Designing a minibinder against an ester cyclase

The starting design is a 79-residue minibinder that lays its second strand along a strand of the target, an ester cyclase from Gammaproteobacteria, and rests two helices on the neighbouring surface. All structures and binding outcomes here come from computation, not from experiment.

Target sequence: FHNVLHPGLSALQVEVLDQVAEDDKVTTRKRITGCHCGALLGIPATGRAVSIDVIDIVRVRDGQYVEHWGINSLPSLLAALRSD

Starting binder: GTYVPEFTAVARMKSELPDPSLRDLRYLMMLLRRGVRDPDDPDEVLTAADLPNYSYTTHSVFDPDTDTYDVTFTFRRLN

Structure prediction before any mutation:
């Protein structure tokens, strides 16, 4: 199936690279990978494999993610795609 | 310093995605469709074309009364 939730990106995968837990929080370093196979935020498709680096923290309570903090490299990816 | 306007998009639905970072990405794409307005200057609109000039962080909180997440995006201009 196409990933219609993220227009411009297809075949999205999440790869966990590191994970550390303490108390009720889990910190994860991960990569989101995919194909720039459609128009992504105004950038015409390049057909290139792309990745977004992520570090985030979730707070877990009773099996539920109750809070989340995130930062990722999407802006840097867009800058790179625009330059090429 | 750099001004970082705080813009909030609230989605009132259960996540269709198990990963919070994929949720943040979806919400950002939904938010940028209309543009992010500076509350102190409504003529200033952050669009998808502007995003490479910023970094952003997210913070979300689960609301058990509505079974939804409130996601706050904080954009910081890089130059």
């Amino acid at each position: 199936f196409h990933n219609v939730l993220h227009p411009g990106l297809s075949a999205l995968q999440v790869e966990v690279l590191d994970q550390v837990a303490e108390d009720d929080k889990v910190t994860t370093r991960k990569r989101i990978t995919g194909c720039h196979c459609g128009a992504l935020l105004g950038i015409p498709a390049t057909g290139r494999a792309v990745s977004i680096d992520v570090i985030d923290i979730v707070r877990v309570r009773d099996g539920q993610y109750v809070e989340h903090w995130g930062i990722n490299s999407l802006p840097s990816l867009l800058a790179a795609l625009r330059s090429d | 310093g750099t001004y970082v306007p705080e813009f909030t998009a609230v989605a009132r639905m259960k996540s269709e995605l198990p990963d919070p970072s994929l949720r943040d990405l979806r919400y950002l794409m939904m938010l940028l469709r209309r543009g992010v307005r500076d509350p102190d200057d409504p003529d200033e609109v952050l669009t998808a074309a502007d995003l490479p000039n910023y970094s952003y962080t997210t913070h979300s909180v689960f609301d058990p009364d509505t079974d939804t997440y409130d996601v706050t995006f904080t954009f910081r201009r890089l130059n």

Binder Thr58, Ser60 and Phe62 form backbone hydrogen bonds with target Gly70, His68 and Val66. In the helices, binder Leu25, Leu32 and Leu51 meet the target's Leu41, Leu74 and Leu78. Each mutation below is made in the binder, on the best design so far.

1. What does R26F/P52Q/F62Y do? Prediction: affinity is lower. Binder Phe26 leaves target Leu5 for His6, Pro7 and Leu12, while Gln52 loses the proline's contact with target Leu78. Tyr62 keeps the phenylalanine's contacts, so the first two mutations are the likelier cause.

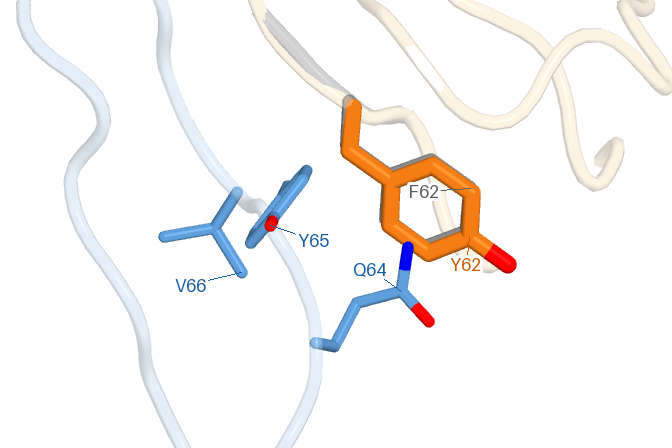
F62Y beside target Gln64, Tyr65 and Val66, with the old side chain gray, the new one orange and target residues blue. Here and below, any dashes link polar atoms that lie close in one sampled model; the description keeps to bonds found in a majority of the models.

2. How does Y56S/S60Y fare? Prediction: it is expected to be a far weaker binder. Binder Tyr56 hydrogen-bonds to target Asn72 and lies against Pro75; serine loses the bond and hardly reaches the surface. Tyr60 keeps the backbone pairing with target His68, though its ring may be too bulky there.

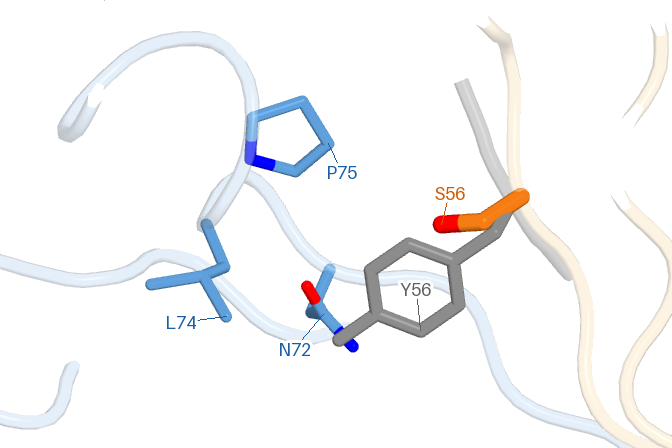
Y56S with target Asn72, Leu74 and Pro75.

3. What about Y27E/F62Y? Prediction: affinity is higher, and both mutations carry forward. Binder position 27 makes no lasting target contact with either side chain, and Tyr62 meets target Gln64 and Val66 as phenylalanine does. The contacts do not explain the gain.

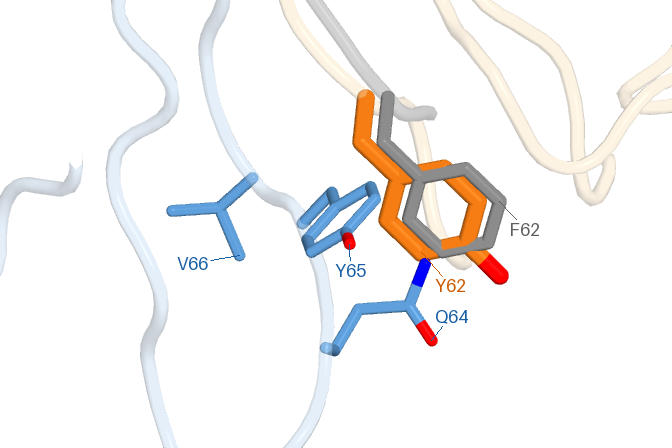
F62Y with target Gln64, Tyr65 and Val66.

4. What follows from S21D/T58I/Y62L? Prediction: affinity is much lower. Binder Ser21 hydrogen-bonds to target Asp56; aspartate gains a salt bridge to Lys30 but puts a negative charge beside Asp56, which probably repels it. Ile58 lacks the hydroxyl that bonds to target Gly70's backbone, while Leu62 retains the tyrosine's partners.

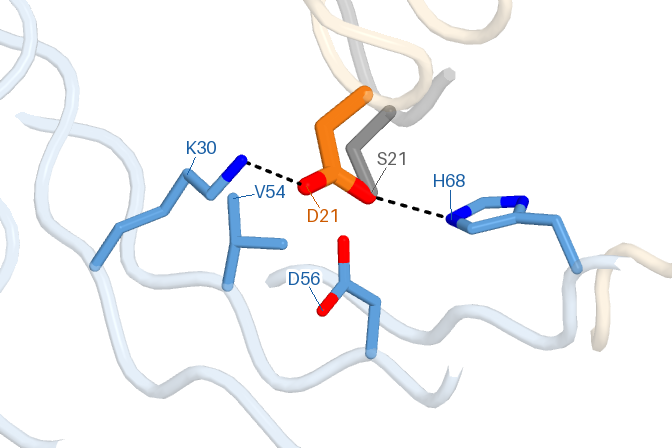
S21D among target Lys30, Val54, Asp56 and His68.

5. Does R26K/L51M/S60T change the picture? Prediction: a much weaker binder is expected. Binder Lys26 only grazes target Leu5, and Met51 loses target Leu74. Thr60 preserves the strand pairing, but binder Ser21 no longer hydrogen-bonds to target His68. Any of these losses could contribute.

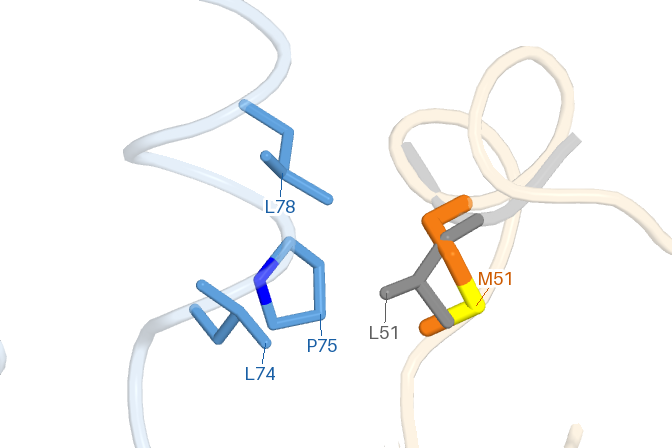
L51M with target Leu74, Pro75 and Leu78.

6. And T58F/S60A/Y62L? Prediction: affinity falls sharply. All three binder positions keep their backbone bonds, so pairing alone seems insufficient. Phe58 gives up the side-chain bond to target Gly70, Leu62 loses target Gln64, and the bond from binder Ser21 to target His68 disappears again.

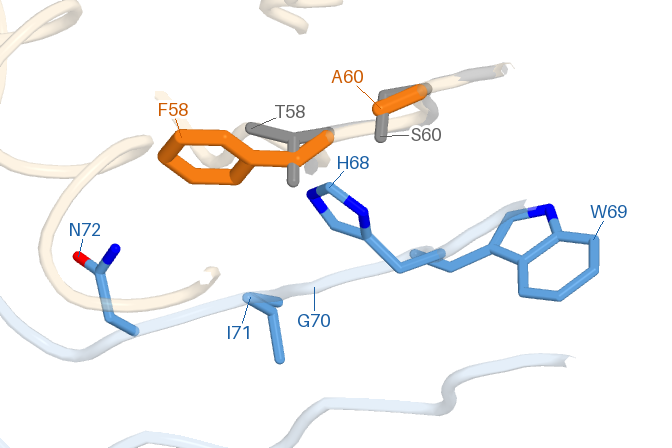
T58F and S60A along target His68 to Asn72.

7. Where does L17I/A49E/Y69W lead? Prediction: this is expected to be a stronger binder, and it becomes the best design so far. Binder Trp69 trades tyrosine's hydrogen bonds to target Gln64 and Tyr65 for contact across Tyr65, Val66 and Glu67. The broader ring is a plausible source of the gain, since Ile17, which leaves target Asn3, merely brushes Val4, and Glu49 scarcely reaches Arg82.

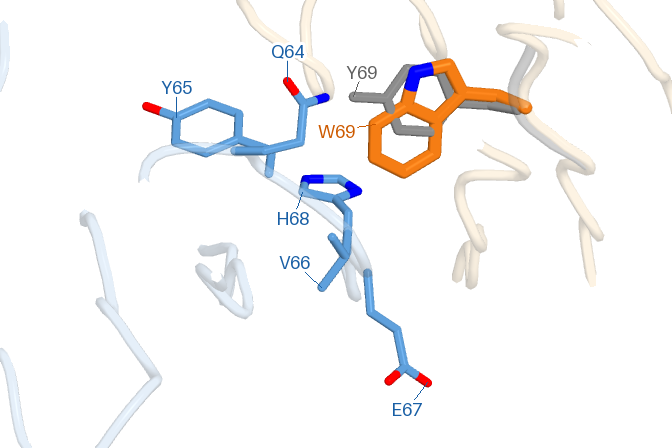
Y69W beside target Gln64 to His68.

8. What comes of M13V/L25I/R26M? Prediction: affinity is about the same, and the mutations are set aside. Binder Ile25 keeps target Ile52 and Asn72 but loses Leu5 and Leu74, while Met26 moves from Leu5 to Leu12. Position 13 stays clear of the target. Gains and losses may cancel.

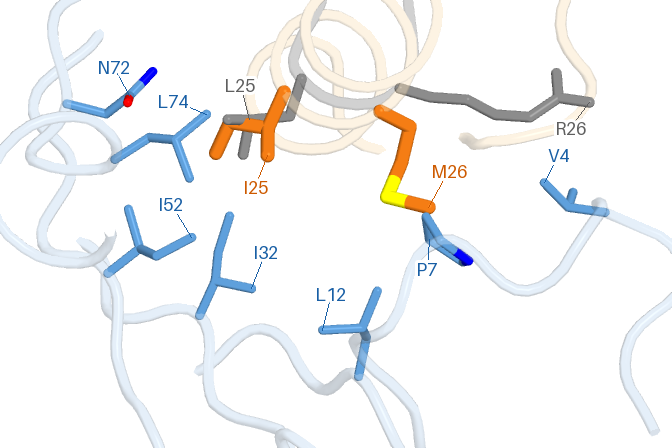
L25I and R26M near target Leu12, Ile52, Asn72 and Leu74.

9. How about L25T/P52A? Prediction: affinity is far lower. Binder Thr25 gains a hydrogen bond to target Asn72 but abandons Ile52 and Leu74, and Ala52 loses target Leu78. Binder Ser21 also swaps its bonds to target Asp56 and His68 for one to Lys30. A small polar residue seems a poor fit for the greasy patch under position 25.

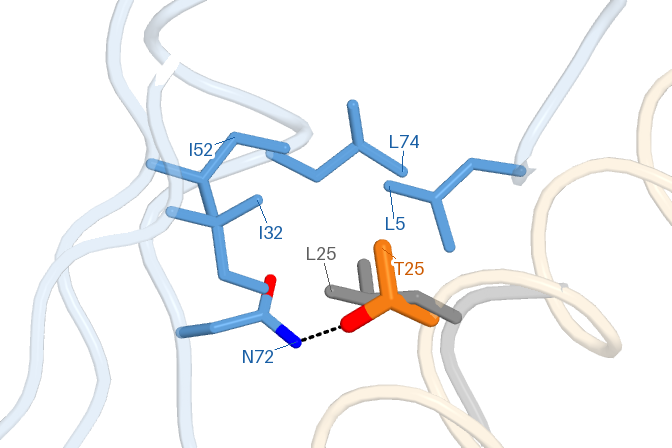
L25T with target Leu5, Ile52, Asn72 and Leu74.

10. What happens with E49A/S60M? Prediction: the design is expected to bind much more weakly. Binder position 49 remains marginal to target Arg82. Met60 presses against target His68, and both binder Ser21 and Asp24 lose their hydrogen bonds to that histidine, suggesting that the longer side chain disturbs a polar network.

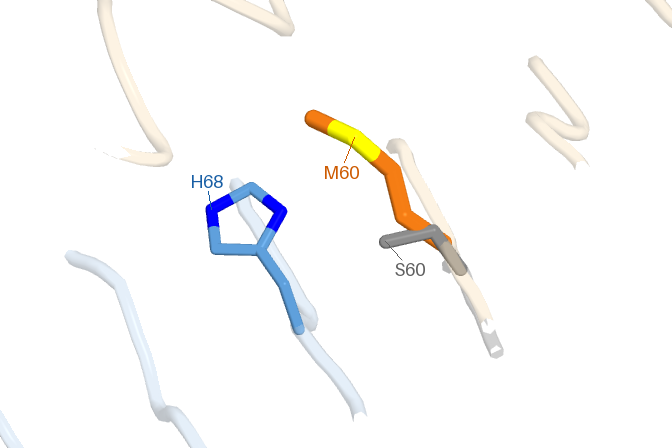
S60M beside target His68.

11. What of E49Y/S60A? Prediction: affinity drops steeply. Binder Tyr49 gains contact with target Arg82, and Ala60 keeps its backbone bond, yet binder Ser21 again loses target His68. Alanine is smaller than serine, so bulk cannot be the whole story at position 60; the hydroxyl may matter too.

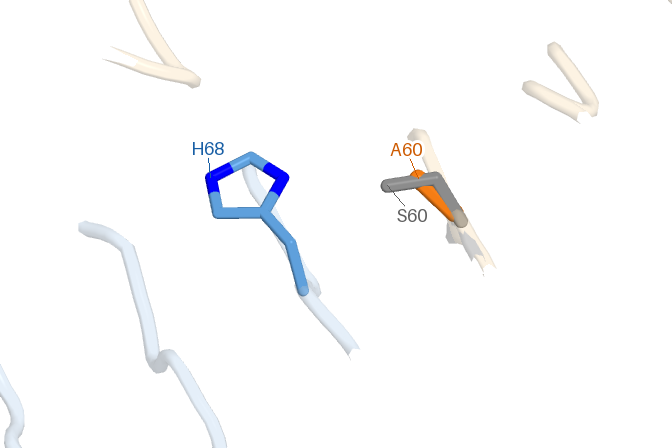
S60A beside target His68.

12. How does L25I/R26M/M29L/R33E compare? Prediction: affinity is higher, and all four are kept. Binder Glu33 hydrogen-bonds to target His6 and touches Leu41, where arginine makes no lasting contact. Leu29 trades target Leu5 for Leu40, Met26 spans Leu5, His6 and Leu12, and Ile25 retains Leu74. Binder Lys14 also gains a backbone bond to target Phe1. Since L25I/R26M brings no gain in design 8, the mutations at 29 and 33 probably help, though neither is tested alone.

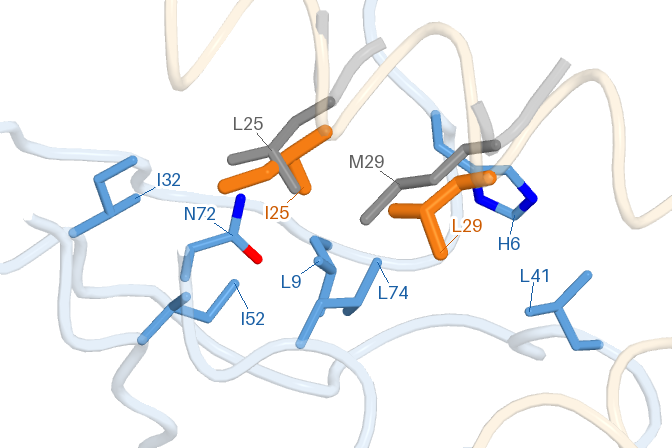
M29L and L25I near target His6, Leu41, Ile52 and Leu74.

13. What does I17T/L32D/A48E/L51V bring? Prediction: a far weaker binder is expected. The binder shifts, and all four positions lose hold of the target: 17 of Leu5, 32 and 48 of Leu41, and 51 of Leu74 and Pro75. Charged or shorter side chains probably cover these hydrophobic residues poorly.

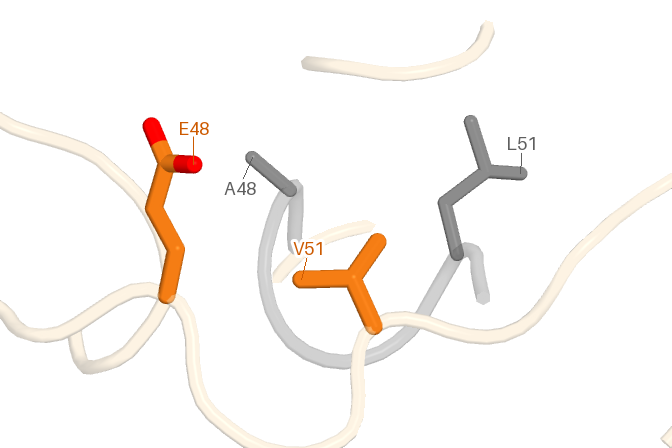
L51V and A48E, with the old binder laid onto the new pose and no target residue near enough to draw.

14. And S15D/E33I/H59D? Prediction: affinity is much lower, and the binder cannot be placed reliably, so its new contacts are unknown. Beforehand, binder Ser15, Glu33 and His59 hydrogen-bond to target Asn3, His6 and Glu67, respectively. Isoleucine cannot make such a side-chain bond, and Asp59 might repel Glu67.

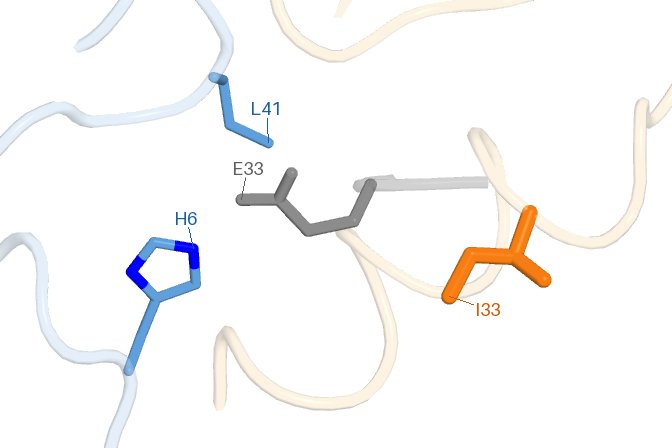
E33I laid onto the earlier design's pose, with target His6 and Leu41.

15. What results from P20Q/L22K/Y54H/Y56M? Prediction: it is expected to be a weaker binder. Binder Gln20 loses target Tyr65, and Lys22 gives up Ile32 while bonding to Leu12's backbone. Met56 keeps target Pro75 but loses Asn72, and position 54 remains peripheral. The new bond apparently fails to repay the losses.

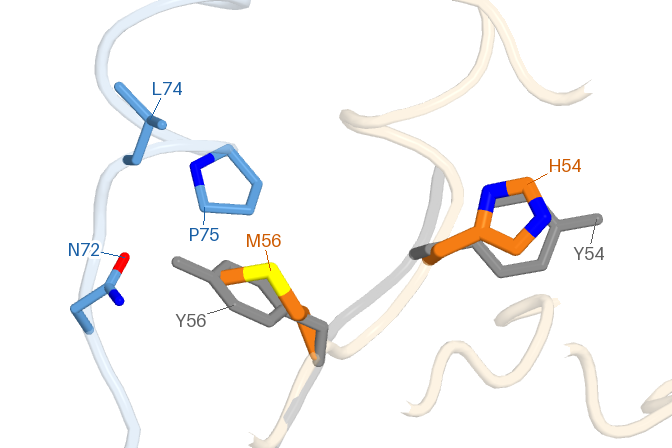
Y56M and Y54H with target Asn72, Leu74 and Pro75.

16. How does D19V/E49W/S60L turn out? Prediction: affinity is far lower. Binder Val19 forfeits the salt bridge to target Lys30, and Trp49 touches Arg82 as glutamate does. Leu60 keeps its backbone bond and leans on target His68. The missing charge and the replaced serine are both suspects.

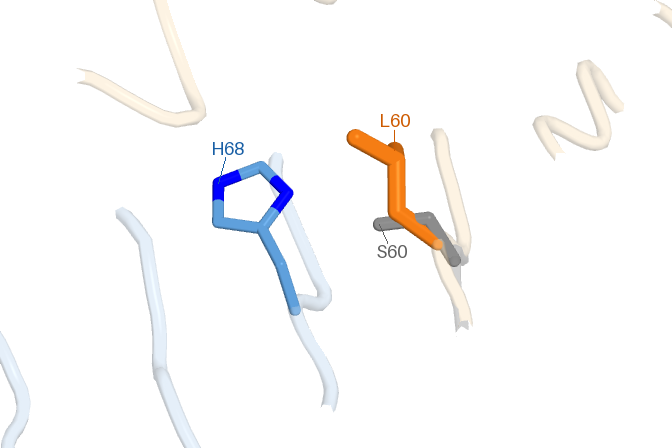
S60L beside target His68.

Design 12 is the best overall, with a confidently modelled interface and much higher predicted affinity than the start. It carries L17I/L25I/R26M/Y27E/M29L/R33E/A49E/F62Y/Y69W.

Final binder: GTYVPEFTAVARMKSEIPDPSLRDIMELLMLLERGVRDPDDPDEVLTAEDLPNYSYTTHSVYDPDTDTWDVTFTFRRLN

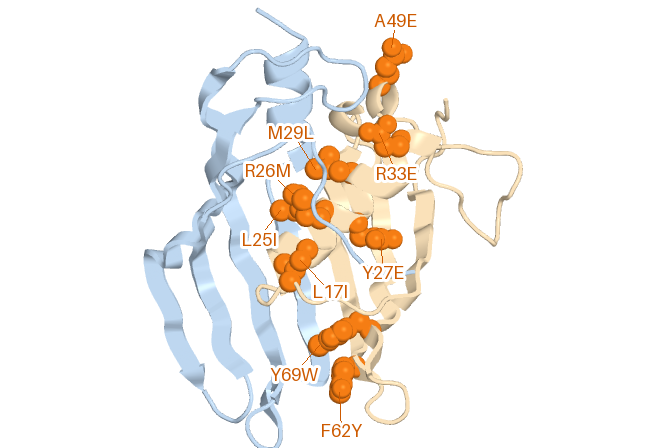
The final complex, with the target pale blue, the binder pale orange and side chains that differ from the start as orange spheres.

What does this target want from a binder? The predictions favor a strand paired with target Val66, His68 and Gly70, carrying Tyr56, Thr58, His59, Ser60 and an aromatic residue at 62, with Trp69 alongside. Every design that replaces binder Ser60 has far lower predicted affinity, although each has other mutations too.

In and near the helices, they favor hydrophobic side chains at binder positions 22, 25, 26, 29, 32 and 51, covering target Leu5, Ile32, Leu40, Leu41, Ile52 and Leu74. Polar partners complete the interface: binder Asp19 for target Lys30, Ser21 for Asp56 and His68, Asp24 for His68, and Glu33 for His6. The predictions argue against adding negative charge beside target Asp56, Glu67 or Leu41, against shortening the helices' hydrophobic side chains, and against trading the strand's hydroxyls for greasy groups.